A binder for this site has to cover a largely helical surface where aromatic and aliphatic side chains lie interleaved with acids, lysines and a glutamine. Burying the nonpolar groups is favorable, but any charged or polar group buried along with them gives up its water and needs a partner in return. The target is a Single Cache domain-containing protein from Alcanivorax, and the binder is a 72-residue minibinder.

Target sequence: MRFLTAIFLFGVMSVSPVWSADDPKLPDTEKSDAQKDMDTLAQAGIRQALEAIAKSGGMYPFGLISVDGNLQAVGYSGAKEEAPDPEDWSKALFMKLRQIGNEQPEVDMMSIYRLHEVENDKGEKVVGVWAEIDHRDVRPWVIFVPLIKNAEGKHEIGETIYYATDQPLFEKREAGND

Starting binder sequence: SKEKKLKFIAWFLKADGISSEDVEKIREKLEKEEEYDRESVKKILKEVLPGESDKEIDSNVTFILDIMLFFN

The two are predicted to dock like this:
């Protein structure tokens, strides 16, 4: 089973990870401070995405950045009827986040969140929250949170899936800034 | 398309705090250009935003070029 559309557009590639304290699958007692910070950022962004989905039945792509330890959102605030196609908006937002990271050394983490459909091992289409999380000092991760409708028509979350990626939001750490 | 690229540029310029009037002037001037390079885009931004710092102008020039040249 392949994630052709999403992986190709945002460049998720399988890489054999080097196991370390920065692995998001480790228990909290074995994680580095940087990975714990990434978990906190991802939890905030995924919660925001799930709240939007619960309220309106969907979500529009948005980013979160951490600036000196404070979270800031980067998202669409224009008229709903003028909103670009979500896939196109995600690409432009990714490009903007990269520029922010290149220009603002005080940004230590960035993330981008979108609704995404994958095909599971059984050939079934699964929609969920696709989160790309990056930190200047550790490898980037993709987090996928599947959405499952229960008998009442409400969304429940499935088991979170983690992917390594070699397409980071941060291109290069700025030497000598602050 | 060029129209789509200009919509993204306009939106992000507004998000950076540029007035809707100035954003529209920038969009119109960019729409008239056939080719985009750093000097031509910088000229447009300085004409519309004469009070902006060189750092802010250069940042917006970089983003505009990224969208115009590499967004597909």
């Amino acid at each position: 089973m392949r994630f052709l559309t999403a992986i190709f557009l945002f460049g998720v590639m399988s890489v054999s990870p080097v196991w370390s304290a920065d692995d998001p699958k480790l228990p909290d007692t074995e994680k580095s401070d940087a990975q714990k910070d990434m978990d906190t950022l991802a939890q905030a962004g995924i919660r925001q995405a799930l709240e939007a989905i619960a309220k309106s039945g969907g979500m529009y792509p948005f980013g979160l950045i951490s600036v000196d330890g404070n979270l800031q959102a980067v998202g669409y605030s224009g008229a709903k009827e003028e909103a670009p196609d979500p896939e196109d908006w995600s690409k432009a937002l990714f490009m903007k986040l990269r520029q922010i990271g290149n220009e603002q050394p005080e940004v230590d983490m960035m993330s981008i969140y979108r609704l995404h459909e994958v095909e599971n091992d059984k050939g079934e289409k699964v929609v969920g929250v696709w989160a790309e999380i990056d930190h200047r000092d550790v490898r980037p991760w993709v987090i996928f949170v599947p959405l499952i409708k229960n008998a009442e028509g409400k969304h429940e979350i499935g088991e979170t899936i983690y992917y390594a990626t070699d397409q980071p939001l941060f291109e290069k750490r700025e030497a000598g800034n602050d | 398309s060029k129209e789509k690229k200009l919509k993204f540029i306009a939106w992000f310029l507004k998000a950076d705090g540029i007035s809707s009037e100035d954003v529209e002037k920038i969009r119109e001037k960019l729409e008239k250009e056939e080719e985009y390079d750093r000097e031509s885009v910088k000229k447009i931004l300085k004409e519309v935003l004469p009070g902006e710092s060189d750092k802010e102008i250069d940042s917006n020039v970089t983003f505009i070029l990224d969208i115009m040249l590499f967004f597909n």

On the target, the site comprises the helical residues E82, D88, W89, K91, A92, L93, M95, K96, Q99 and E103, together with Y76, S77 and P84 in loops. The binder meets it with K4, F8, W11, F12 and D16 from helix 1, S59, F63 and I67 from helix 4, and F71 in the loop that follows. Every structure and every effect on binding described here comes from a model's prediction, and none is measured. Each design is made from, and compared with, the best one so far, called the template. Mutations always refer to the binder.

## Design 1: F71L

Binder F71, near the C-terminus, lies against target D88, K91, A92 and M95. Replacing it with leucine is predicted to weaken binding, and the model no longer places the binder with confidence. Leucine is still hydrophobic, but it is smaller and lacks a flat face, so it probably covers this stretch of helix less well. The starting design remains the template.

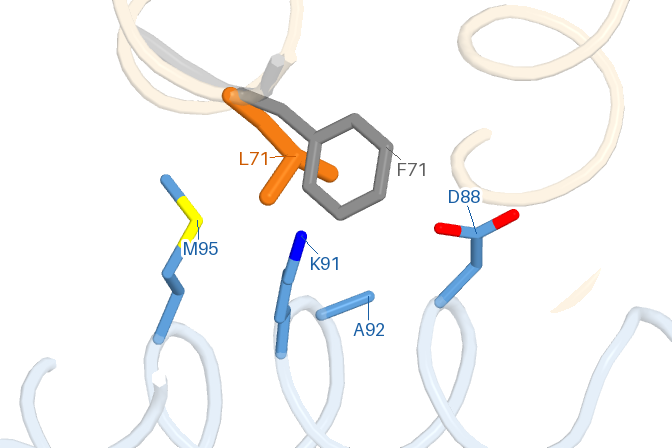
F71L overlaid on the template's pose beside target D88, K91, A92 and M95, with the old side chain gray, the new one orange and target residues blue. Dashes in these pictures mark polar contacts in a single prediction; the text counts only contacts that most of the models share.

## Design 2: F70H+F71L

The same leucine is now paired with histidine at binder position 70, where the phenylalanine at the end of helix 4 only grazes target M95. This design also ranks lower than the template and has no reliable docked arrangement. Since F71L is a setback by itself, we learn little about histidine except that it does not rescue the leucine.

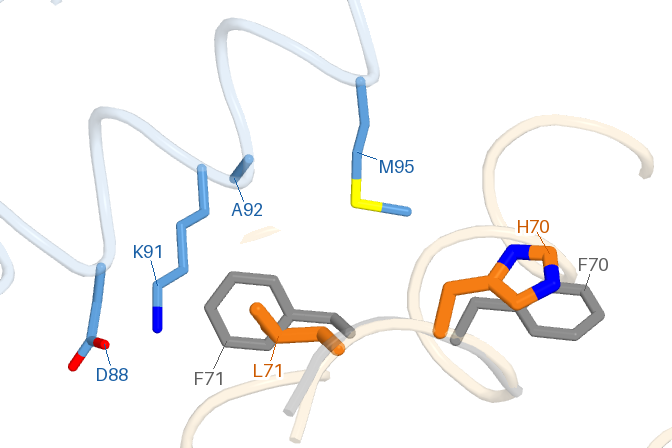
F70H+F71L overlaid on the template's pose, with target D88, K91, A92 and M95.

## Design 3: F8Y+F71I

Binder F8 in helix 1 rests on target P84, D88, W89 and A92, and F71 shares the D88 and A92 contacts. With tyrosine at 8 and isoleucine at 71, the design comes out behind in the prediction, and its position on the target is uncertain. Losing the ring at 71 may hurt as it does with leucine, but the added hydroxyl at 8 could also contribute.

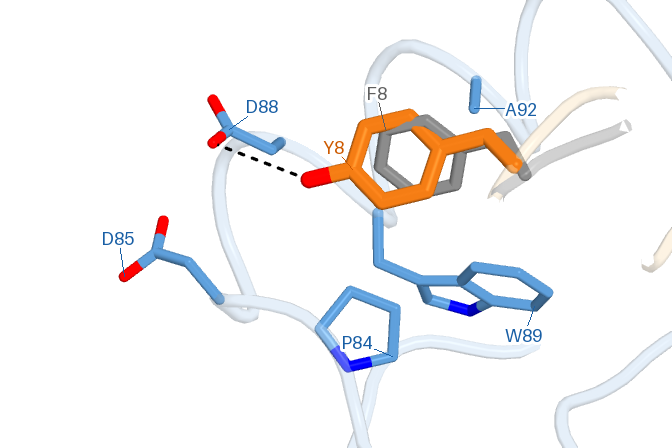
The F8Y mutation with target P84, D85, D88, W89 and A92.

## Design 4: F63W+F70Q

Both mutations fall in helix 4, where binder F63 lies along target K96 and Q99 and F70 just brushes M95. By the model, the pair is less likely to bind, and no dependable pose emerges. Tryptophan may be too bulky for the space at 63, or glutamine may remove useful packing at 70. This design cannot separate the two.

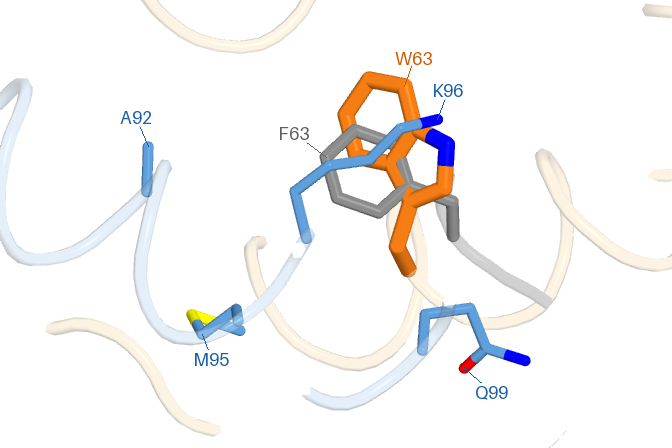
The F63W mutation with target A92, M95, K96 and Q99.

## Design 5: W11V+F12M

In helix 1, binder W11 touches target Y76 and W89, while F12 sits against W89, A92, L93 and K96. Exchanging them for valine and methionine is predicted to weaken binding, leaving the model unsure where the binder goes. Removing both rings plausibly uncovers much of the surface around target W89, though neither mutation can be blamed individually.

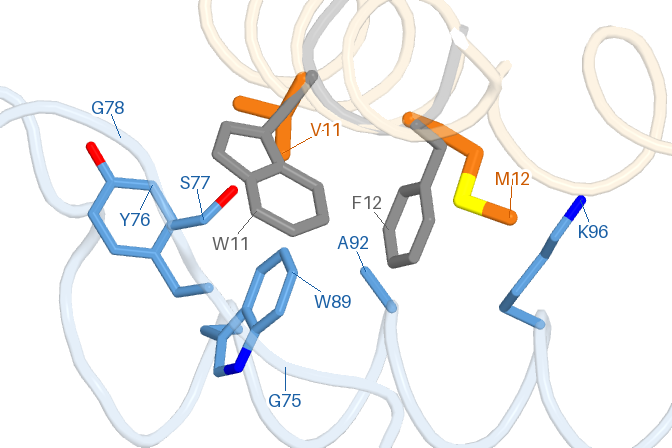
W11V+F12M overlaid on the template's pose, with target G75, Y76, S77, G78, W89, A92 and K96.

## Design 6: K14I

Binder K14 belongs to helix 1 but makes no consistent contact with the target. With isoleucine there, the ranking is essentially unchanged. The new side chain does not engage the target either, which likely explains why losing a charge matters so little. The template keeps its lysine.

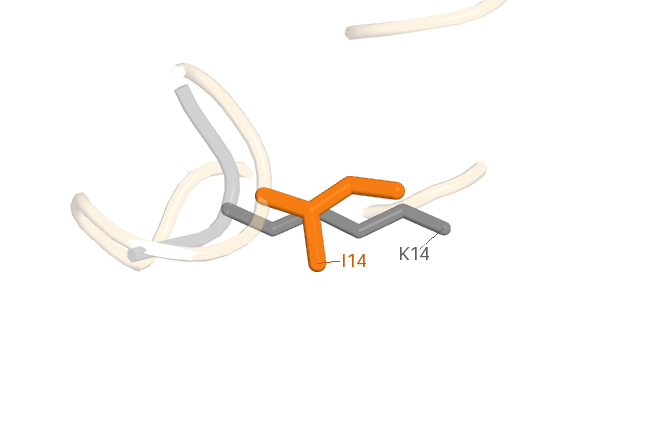
The K14I mutation, with no target residue near enough to be drawn.

## Design 7: S59D

Binder S59 in helix 4 hydrogen-bonds to target Q99 and E103, and its backbone also bonds to Q99. The aspartate design ranks lower, without a trustworthy pose. A serine hydroxyl can donate a hydrogen bond, whereas a charged aspartate can only accept one, and it would bring a negative charge close to E103. Either could undo this polar contact.

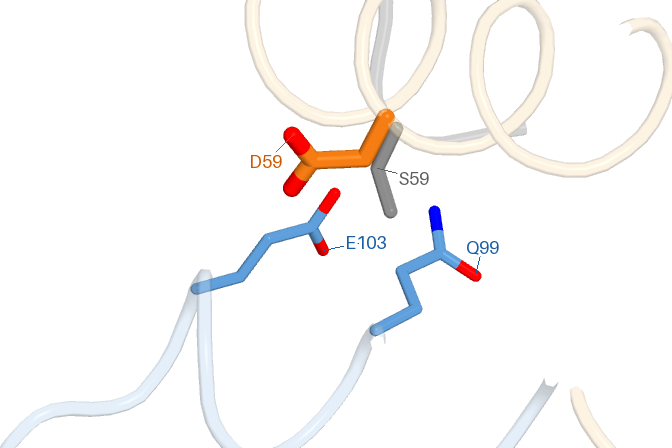
S59D overlaid on the template's pose, with target Q99 and E103.

## Design 8: F8I+L69N

Binder F8 packs against target P84, D88, W89 and A92, while L69 in helix 4 has no lasting contact with the target. With isoleucine and asparagine in their places, the design comes out far ahead in the prediction. I8 touches only A92, N69 stays off the target, and the salt bridge from binder D16 to target K96 disappears.

A shorter list of contacts does not explain such a gain. Perhaps the smaller side chain lets helix 1 settle more comfortably, or perhaps a polar residue at 69 suits the binder's own fold. Neither mutation is tested alone, so they share the credit, and both enter the new template.

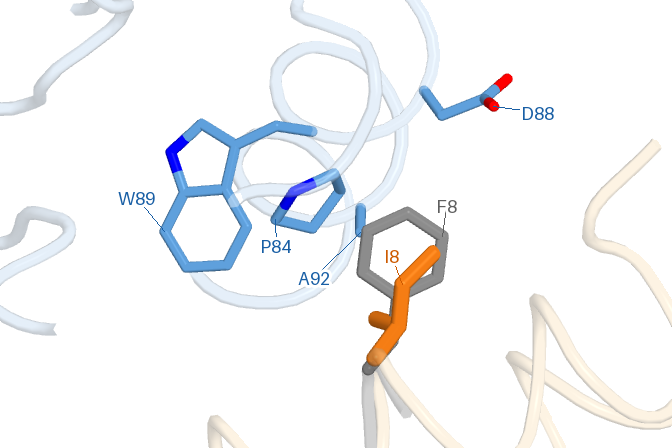
The F8I mutation with target P84, D88, W89 and A92.

## Design 9: S59Y

Here binder S59, the hydrogen-bonding partner of target Q99 and E103, becomes tyrosine. The mutation is predicted to weaken binding sharply, and the model cannot settle on a pose. Tyrosine keeps a hydroxyl but holds it much farther from the backbone, at the end of a bulky ring. Taken with the aspartate result, this suggests that the position needs a group that is both small and able to donate a hydrogen bond.

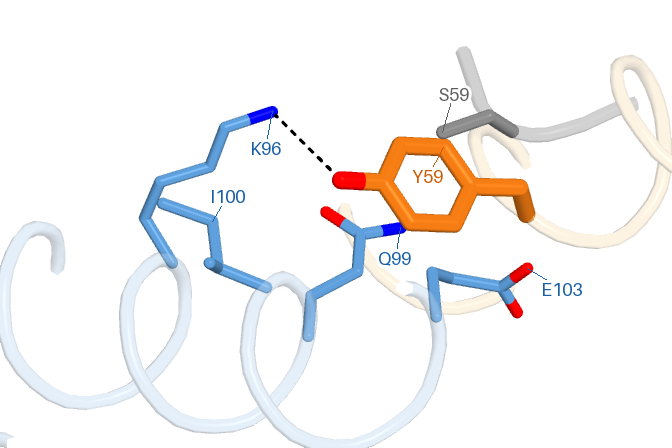
The S59Y mutation with target K96, Q99, I100 and E103.

## Design 10: I67Y

Binder I67 in helix 4 nestles against target A92 and M95. Tyrosine in its place ranks far lower, with no convincing placement of the binder. Alanine's tiny side chain lets a partner helix approach closely, so a long ring with a polar tip probably does not fit where isoleucine does.

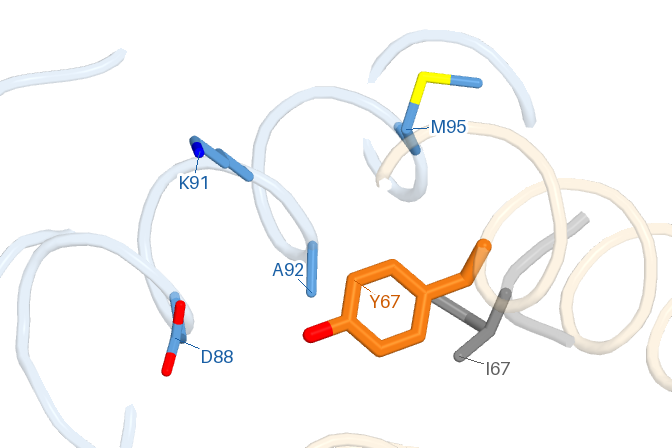
The I67Y mutation with target D88, K91, A92 and M95.

## Design 11: F71R

Arginine replaces the binder phenylalanine that covers target D88, K91, A92 and M95. The model rates this design less likely to bind. One might expect arginine to pair with D88, but it makes no stable target contact, and the binder shifts. Binder K4 loses its packing and salt bridge with D88, while I8 picks up D88, S59 packs against E103, and D16 regains its salt bridge to K96. These gains evidently do not compensate, which suggests that the ring at 71 helps hold the binder in register.

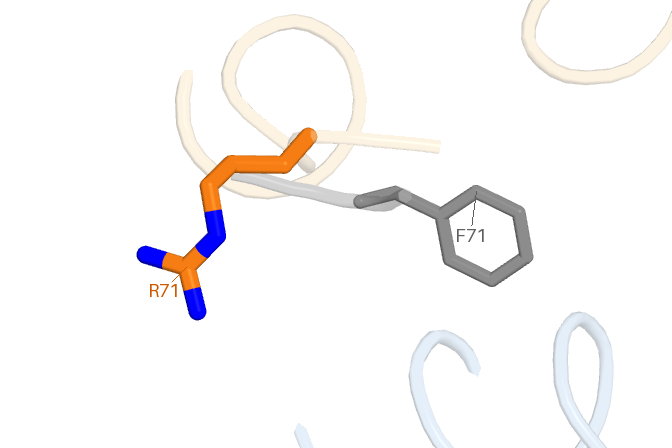
F71R with the old binder overlaid on the new pose, and no target residue near enough to be drawn.

## Design 12: F12Y

In the current template, binder F12 lies against target W89, A92 and K96. Adding a hydroxyl to its ring puts the design far behind in the prediction. Y12 keeps those contacts and even hydrogen-bonds to the backbone of target L93, but binder W11 loses its packing on W89. The hydroxyl may be costly to bury in this nonpolar spot, and making room for it may disturb the neighboring tryptophan. A new hydrogen bond is not necessarily a net gain.

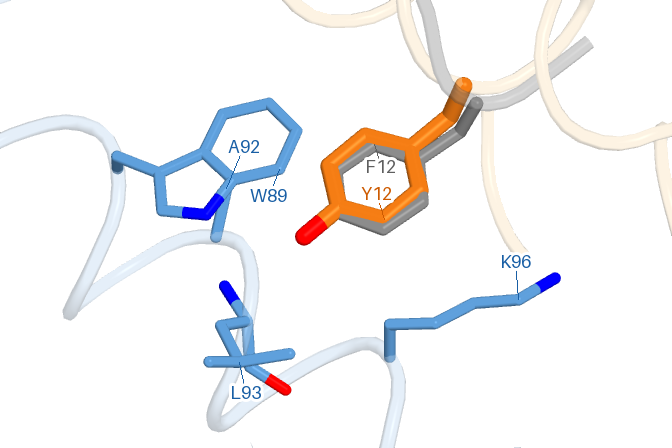
The F12Y mutation with target W89, A92, L93 and K96.

## Design 13: K4G+I67L

Binder K4, near the start of helix 1, packs against target D88 and forms a salt bridge with it, and I67 contacts A92 and M95. Together, glycine and leucine are predicted to weaken binding greatly, and the pose becomes unreliable. Glycine removes the charge pair and tends to loosen a helix, while leucine branches at a different carbon from isoleucine and fills space differently. Either or both could be responsible.

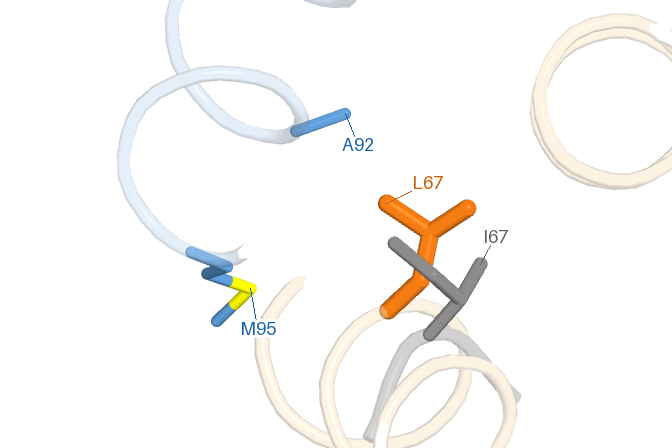
The I67L mutation with target A92 and M95.

## Design 14: F71Y

This mutation keeps the ring that binder F71 lays against target D88, K91, A92 and M95, and adds a hydroxyl. It ranks lower than the template. Y71 preserves the packing and gains hydrogen bonds to both the side chain and the backbone of D88, so the contacts do not account for the result. Those bonds may fail to repay the cost of taking the hydroxyl out of water. With the leucine and arginine results, this points to a preference for a flat, wholly nonpolar side chain.

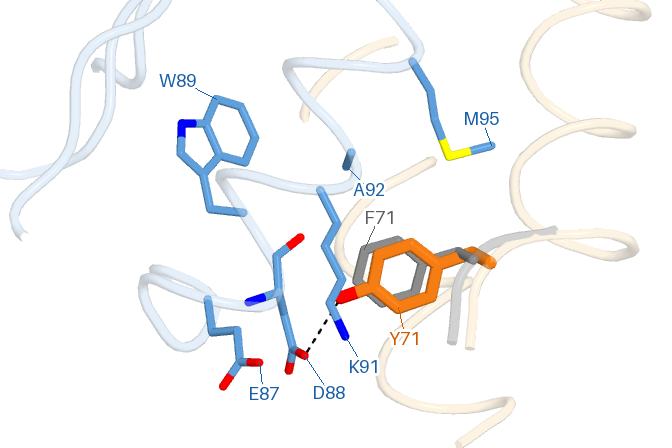
F71Y with the old binder overlaid on the new pose, beside target E87, D88, W89, K91, A92 and M95.

## Design 15: S20K

Binder S20 sits in helix 2 and has no regular contact with the target. Lysine here is predicted to strengthen binding. K20 does not reach the target either, so no direct interaction explains the gain. It could reflect a steadier helix or a long-range attraction to the target's acidic residues. S20K joins the template.

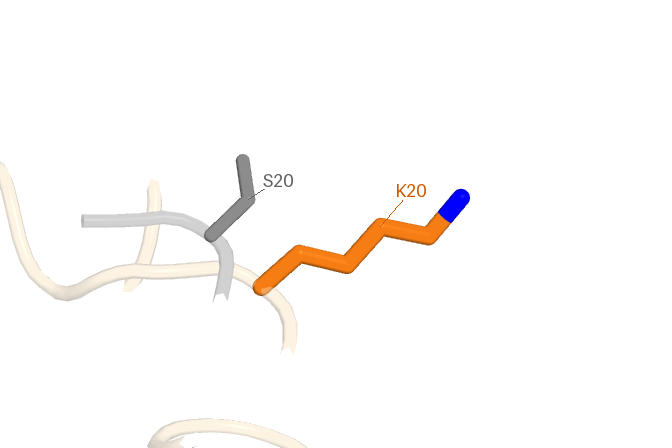
The S20K mutation, with no target residue near enough to be drawn.

## Design 16: W11H

In this template, binder W11 spreads across target Y76, S77, G78 and W89. With histidine instead, the design comes out ahead in the prediction. H11 holds on to Y76 and W89, gives up S77 and G78, and adds packing on P84 and a hydrogen bond to the backbone of E82. The smaller ring seems to suit this edge of the site, keeping aromatic contact while placing a polar nitrogen within reach of the target's main chain. The mutation is kept.

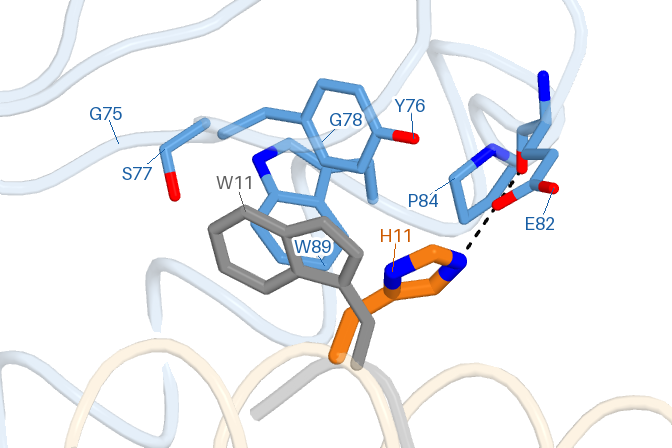
The W11H mutation with target G75, Y76, S77, G78, E82, P84 and W89.

## What the target asks of a binder

The best design overall is design 16, which carries F8I+W11H+S20K+L69N. It ranks far higher than the starting design, and the model is confident of its interface.

Final binder sequence: SKEKKLKIIAHFLKADGISKEDVEKIREKLEKEEEYDRESVKKILKEVLPGESDKEIDSNVTFILDIMNFFN

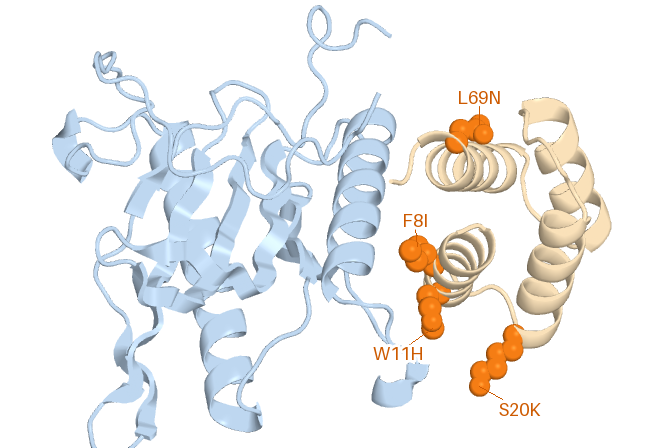
The final complex, with the target pale blue, the binder pale orange and the side chains that differ from the start as orange spheres.

The predictions favor a closely fitted nonpolar center around target W89, A92, L93 and M95. On the binder, that means phenylalanine at 12 and 71 and isoleucine at 67. I8 packs on target P84 and A92, and F63 rests on K96, although the evidence for each comes only from paired mutations.

Around that center, the predictions favor well-placed polar groups: a small hydrogen-bond donor at binder position 59 for target Q99 and E103, and histidine at 11, between Y76, P84 and W89, bonding to the backbone of E82. Binder K4 pairs with target D88 and is prudent to keep, whereas the top design does without the salt bridge from D16 to K96. Positions away from the interface, such as 20, can also affect the ranking.

The predictions argue against tyrosine at binder positions 12, 67 and 71, even where it gains hydrogen bonds, against leucine or arginine in place of the ring at 71, and against an acidic or bulky side chain at 59.